Q: How can an antibody grip a surface that mixes exposed arginines, clusters of aspartates and a few hydrophobic patches? That is the problem at this site on a GIY-YIG nuclease family protein from Actinomycetes.

Target: MTPRLLRLRPWLIRALIPTDHIGTYLLYNGDGDLTYVGRSDTDIRRRLIRHSIDRQAEYFTYDIHHSVTSAFDVECALFHLHAGVLSNRLHPDKPDFHQAICIFCSIPQRRSKHS

Starting antibody Fv: VH: EVQLQQSGPELVQPGASVKISCKTSGYNFDSFSMHWVKQSHGKSLEWIGGIKNYSGKASYKQSFKDKATLTVDKSSSTAYMELNSLTSEDSAVYYCATRSGDYWGQGTLVTVSA VL: DILLTQSPAILSVSPGERVSFSCRASQSIKLFLHWFQQRINGSPRLLIEYAIFAASGIPSRFSGSGSGTDFTLTINSVESEDIADYYCQQDDSLPLTFGSGTKLEIK

A: It has to place charges near suitable partners while covering the nonpolar patches. All structures and outcomes here are computed rather than measured, with each mutation's effect inferred from a structure predictor's score for the interface. Numbering is sequential along each chain, and each round is compared with the template, the best design so far.

Q: What comes of heavy-chain Asp30→Gly with Tyr54→Thr?

A: The variant ranks far lower, with no reliable pose. In CDR-H1, Asp30 only grazes target Asp41, while Tyr54 in CDR-H2 rests on target Val68. Losing the ring or loosening the backbone with glycine could each be responsible.

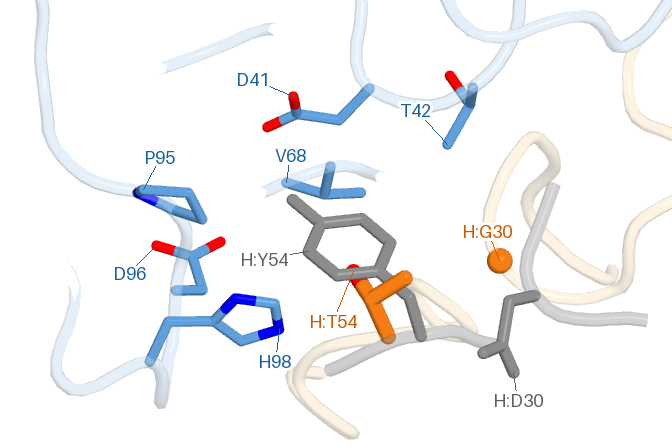
Heavy-chain Tyr54→Thr and Asp30→Gly are overlaid on the earlier pose, with old side chains gray, new ones orange, and target residues, including Asp41 and Val68, blue. Throughout, dashed lines are the polar contacts of just the one model drawn; the text goes by what most predictions agree on, which may be fewer bonds.

Q: And heavy-chain Ser55→Tyr?

A: It ranks higher and becomes the template. The CDR-H2 serine touches target Asp96 and Phe97. Tyrosine lies against target Asp41, Pro95 and Asp96 and hydrogen-bonds to Arg39 and Asp41, so its reach and polar tip probably help it span these loops.

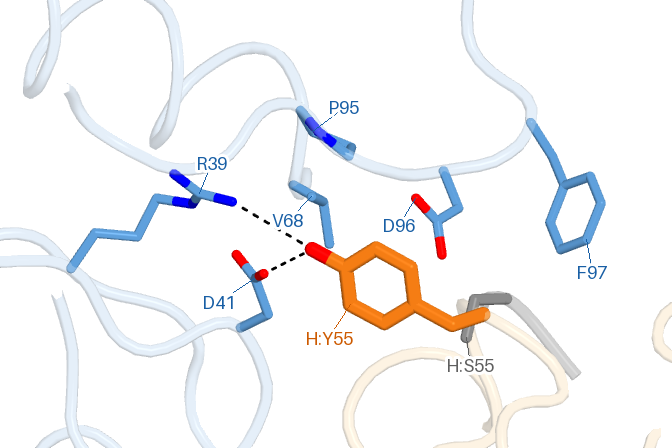
Heavy-chain Ser55→Tyr is shown with target Arg39, Asp41, Pro95 and Asp96.

Q: What about heavy-chain Phe32→Leu with light-chain Phe53→Tyr?

A: The ranking barely moves, and the template stays. Leucine keeps the CDR-H1 contact with target Asp20, and tyrosine in CDR-L2 covers target Pro10, Trp11 and Arg14 as phenylalanine does.

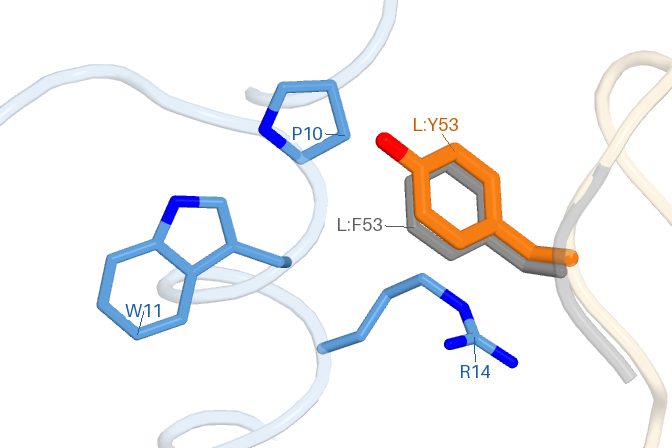
Light-chain Phe53→Tyr is shown with target Pro10, Trp11 and Arg14.

Q: How do heavy-chain Tyr27→Arg and Tyr54→His fare with light-chain Leu31→Met?

A: They rank level with the template and are dropped. In CDR-H1, Arg27 still touches target His21 but trades hydrogen bonds to His21 and the Asp20 backbone for one to the Thr19 backbone. His54 keeps target Val68 and His98 while losing Pro95. Met31 in CDR-L1 meets target Ile53 as leucine does.

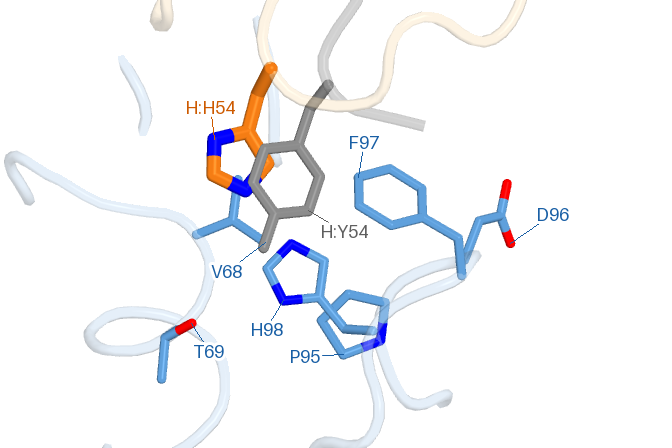
Heavy-chain Tyr54→His is shown with target Val68, Pro95 and His98.

Q: What follows from heavy-chain Arg99→Asp with light-chain Asp92→Lys?

A: The predicted effect is strongly negative, leaving no dependable pose. Arg99 in CDR-H3 lies against target Arg46 despite their like charges, and Asp92 in CDR-L3 forms a salt bridge with target Arg50. Either charge reversal could be at fault.

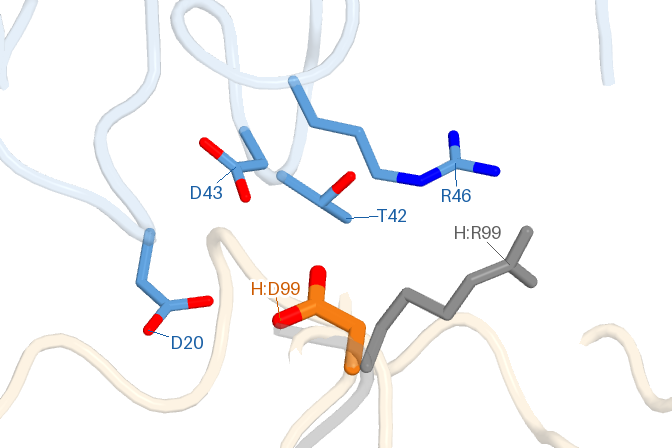
Heavy-chain Arg99→Asp is overlaid on the earlier pose near target Asp20, Asp43 and Arg46.

Q: And light-chain Phe32→His alone?

A: It is far inferior by the score, and the model cannot settle on a pose. This CDR-L1 phenylalanine sits against target Arg50 and Ile53. A smaller, more polar ring presumably suits the isoleucine and the flat face of arginine less well.

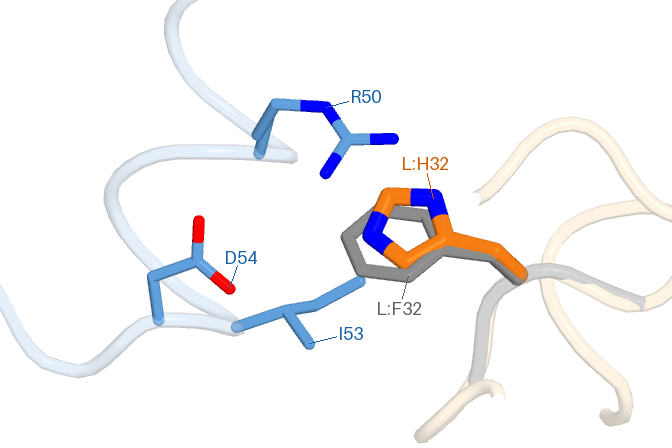
Light-chain Phe32→His is overlaid on the earlier pose beside target Arg50 and Ile53.

Q: What of heavy-chain Phe32→Leu and Tyr55→Ser with light-chain Asp92→Arg?

A: The combination ranks lower. Leu32 still touches target Asp20, but Ser55 gives up the hydrogen bonds to target Arg39 and Asp41. Arg92 keeps a backbone hydrogen bond to target Arg50 and switches its salt bridge to Asp54. Undoing the earlier tyrosine gain may be explanation enough.

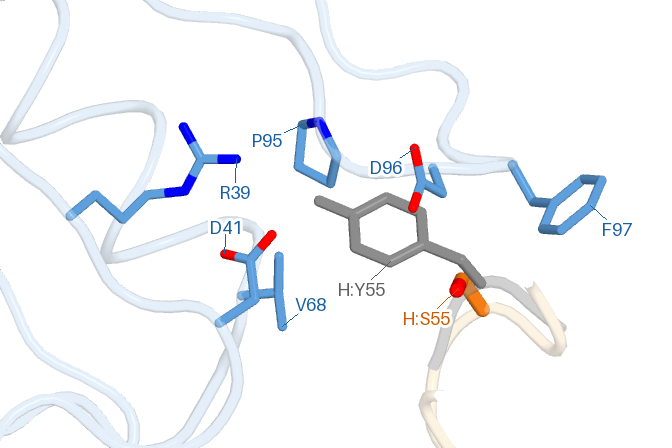
Heavy-chain Tyr55→Ser is shown with target Arg39, Asp41, Asp96 and Phe97.

Q: How about heavy-chain Phe32→Leu, Ser33→Glu and Tyr54→His?

A: The predicted effect is positive, and all three enter the template. In CDR-H1, Ser33 hardly reaches target Thr42, whereas glutamate presses against it and forms a salt bridge with Arg46. Leu32 stays on target Asp20, and His54 keeps Val68 while exchanging Pro95 and His98 for Phe97. The salt bridge is a plausible cause, though no variant isolates it.

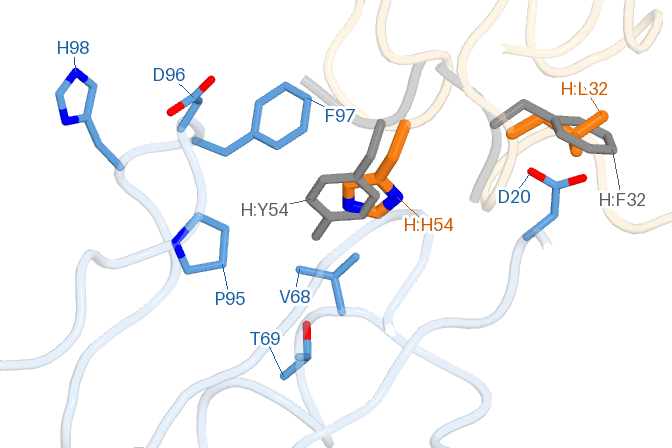
Heavy-chain Tyr54→His and Phe32→Leu are shown with target Asp20, Val68 and Phe97.

Q: What happens with heavy-chain His54→Tyr and Arg99→Asp?

A: This pair ranks much lower and has no credible pose. In the template, His54 contacts target Val68 and Phe97, and Arg99 contacts Arg46. Earlier templates accommodate Tyr54, so suspicion falls on Asp99.

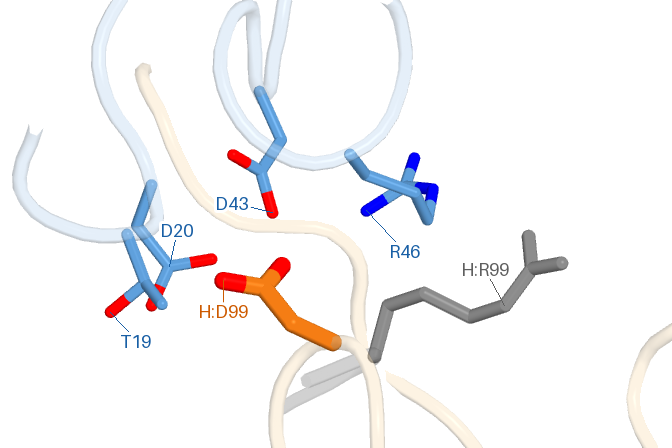
Heavy-chain Arg99→Asp is overlaid on the earlier pose near target Thr19, Asp20, Asp43 and Arg46.

Q: And heavy-chain Ser31→Lys and Arg99→Glu with light-chain Leu31→Met?

A: By the score, the variant is greatly inferior. Lys31 in CDR-H1 loosens serine's contact with target Ile22, while Met31 stays on Ile53. Glu99 touches target Arg46 and hydrogen-bonds to Thr42, but sits near Asp20 and Asp43, and heavy-chain Glu33 loses its salt bridge. This pocket may be too acidic for another carboxylate.

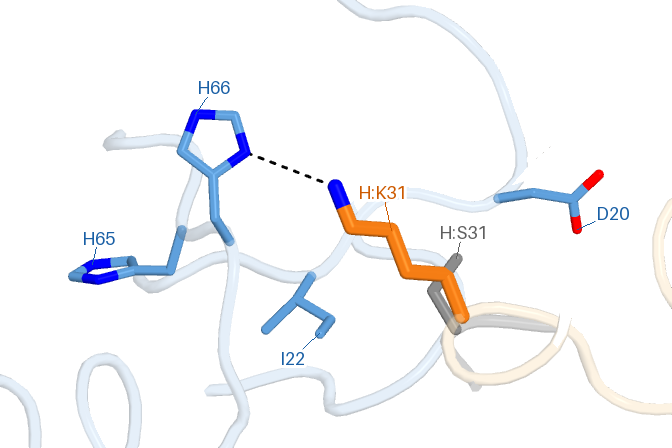
Heavy-chain Ser31→Lys is shown with target Asp20, Ile22 and His66.

Q: What does light-chain Ala54→Leu do?

A: Its predicted effect is neutral, so alanine stays. This CDR-L2 residue hydrogen-bonds to target Arg14 through the backbone, which leucine does equally well.

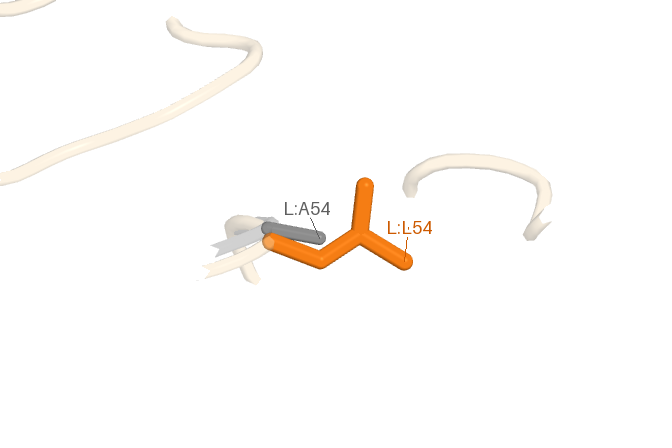
Light-chain Ala54→Leu is shown, with no target residue close enough to draw.

Q: How does heavy-chain Tyr27→Arg do with light-chain Phe53→Tyr?

A: The pair is superior by the score and joins the template. Arg27 leaves target His21, keeps the hydrogen bond to the Asp20 backbone and adds a salt bridge to Asp20. Tyr53 still covers target Pro10, Trp11 and Arg14. Both mutations appear in earlier neutral rounds, so context seems to matter. The salt bridge, absent in round four, may contribute.

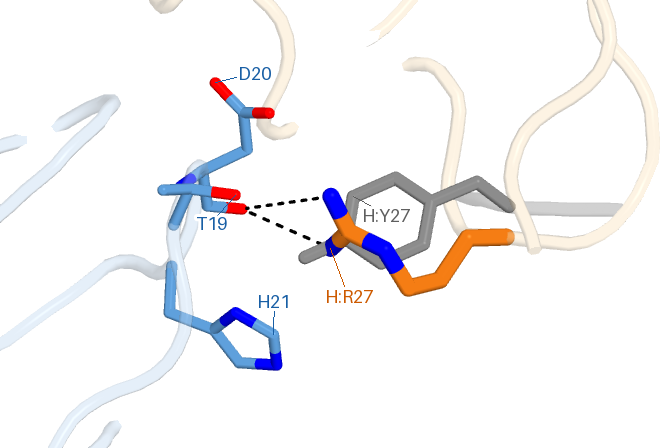
Heavy-chain Tyr27→Arg is shown with target Thr19, Asp20 and His21.

Q: And light-chain Ala55→Glu?

A: The ranking is essentially unchanged, and the template stands. Alanine in CDR-L2 only brushes target Arg14, while glutamate forms a salt bridge with it. Light-chain framework Glu49 already pairs with that arginine, so a second acid may add little.

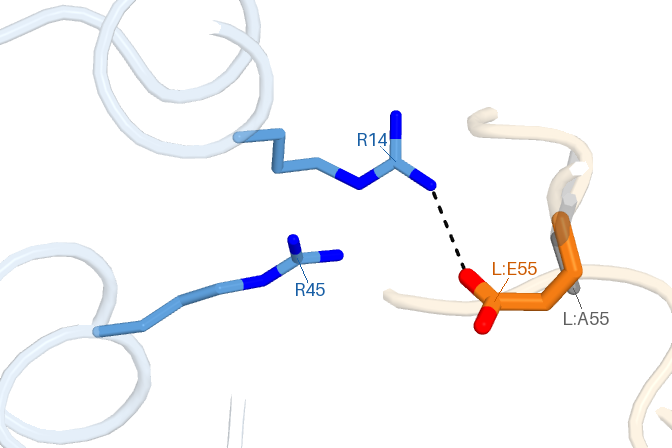
Light-chain Ala55→Glu is shown with target Arg14 and Arg45.

Q: What if light-chain Ala55→Glu comes with light-chain Ile52→Thr and heavy-chain Asp30→Asn?

A: They rank about level and are not kept. Glu55 again pairs with target Arg14. Neither light-chain position 52, in CDR-L2, nor heavy-chain position 30 makes steady target contact before or after.

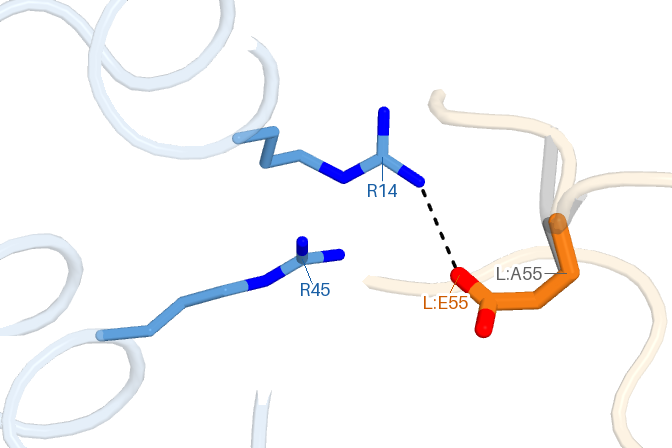
Light-chain Ala55→Glu from this combination is shown with target Arg14 and Arg45.

Q: What about light-chain Ala54→Leu on the current template?

A: The predicted effect is again negligible, and it is dropped. The backbone bond to target Arg14 persists, and the larger side chain adds no contact.

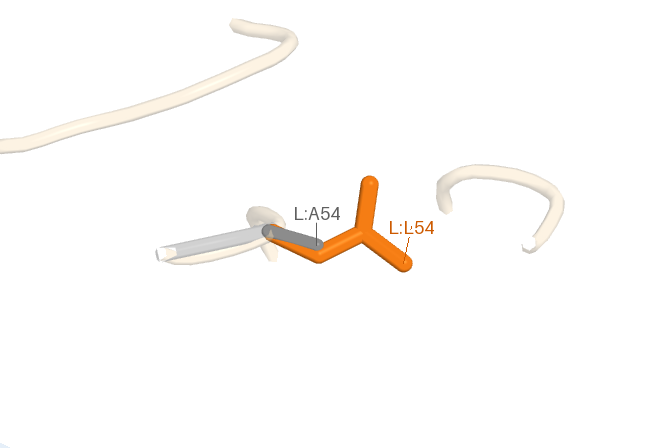
Light-chain Ala54→Leu appears with no target residue near enough to draw.

Q: And heavy-chain Asp30→Asn by itself?

A: It ties roughly with the template, which stays. Neither side chain holds a lasting target contact, so the charge here seems unimportant.

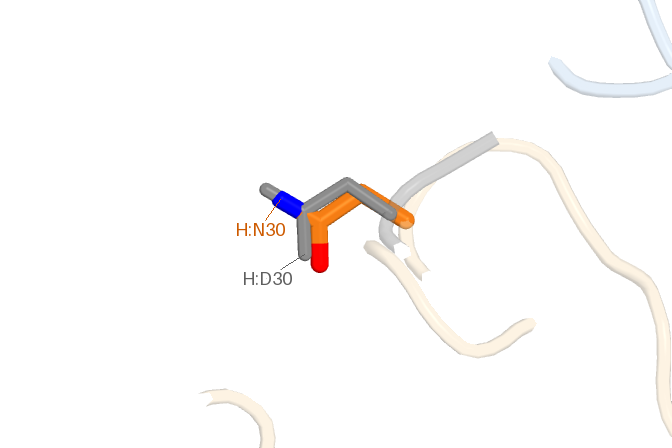
Heavy-chain Asp30→Asn is shown, with no target residue within drawing range.

Q: What comes of heavy-chain Glu33→Gln and Arg99→Tyr with light-chain Tyr53→Val?

A: The variant ranks far lower. Gln33 reduces the salt bridge with target Arg46 to a hydrogen bond, and Tyr99 touches Arg46 but lacks the positive charge. Val53 keeps target Arg14 while losing Pro10 and Trp11. Any of these losses could matter.

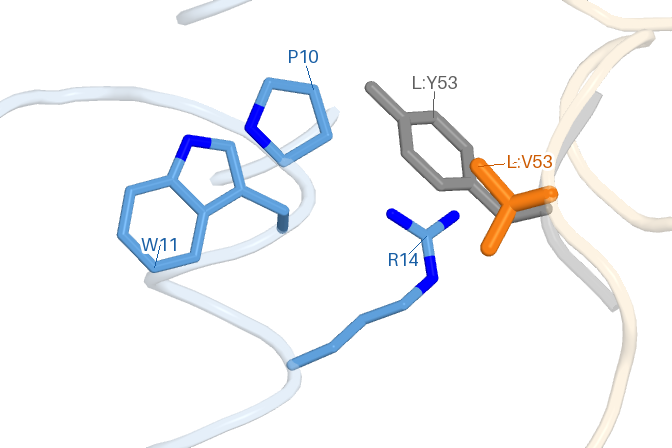
Light-chain Tyr53→Val is shown with target Pro10, Trp11 and Arg14.

Q: Which design is best overall?

A: The template from round twelve ranks far higher than the start and has a confidently predicted interface. It carries heavy-chain Tyr27→Arg, Phe32→Leu, Ser33→Glu, Tyr54→His and Ser55→Tyr, plus light-chain Phe53→Tyr.

Final design: VH: EVQLQQSGPELVQPGASVKISCKTSGRNFDSLEMHWVKQSHGKSLEWIGGIKNHYGKASYKQSFKDKATLTVDKSSSTAYMELNSLTSEDSAVYYCATRSGDYWGQGTLVTVSA VL: DILLTQSPAILSVSPGERVSFSCRASQSIKLFLHWFQQRINGSPRLLIEYAIYAASGIPSRFSGSGSGTDFTLTINSVESEDIADYYCQQDDSLPLTFGSGTKLEIK

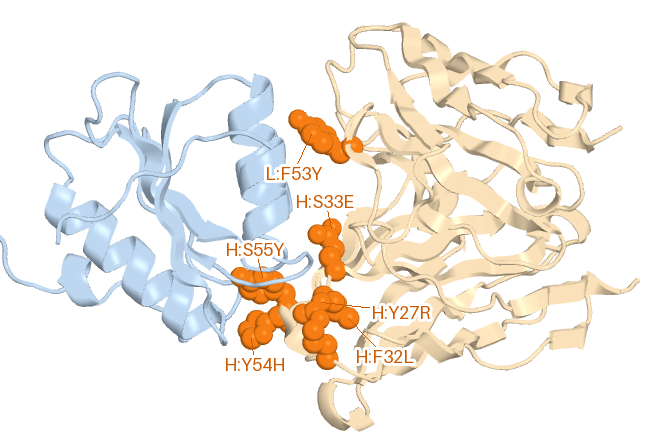
The final complex has the target in pale blue, the binder in pale orange, and side chains that differ from the start as orange spheres.

Q: So what does this target want from a binder?

A: The predictions most clearly favor rings at heavy-chain Tyr55, reaching target Asp41 and Pro95, and light-chain Phe32, against target Arg50 and Ile53. Evidence from combined mutations also supports rings at heavy-chain 54, on target Val68, and light-chain 53, over target Pro10 and Trp11.

The favored design pairs heavy-chain Arg27 with target Asp20, heavy-chain Glu33 with target Arg46, and light-chain Asp92 with target Arg50. It also retains heavy-chain Arg99. Every variant replacing that arginine ranks far lower, though each carries other mutations.

The predictions argue against acids at heavy-chain 99, histidine at light-chain 32 and shrinking the contact rings to small side chains. Extra bulk at light-chain 54 or another acid for target Arg14 brings no predicted gain.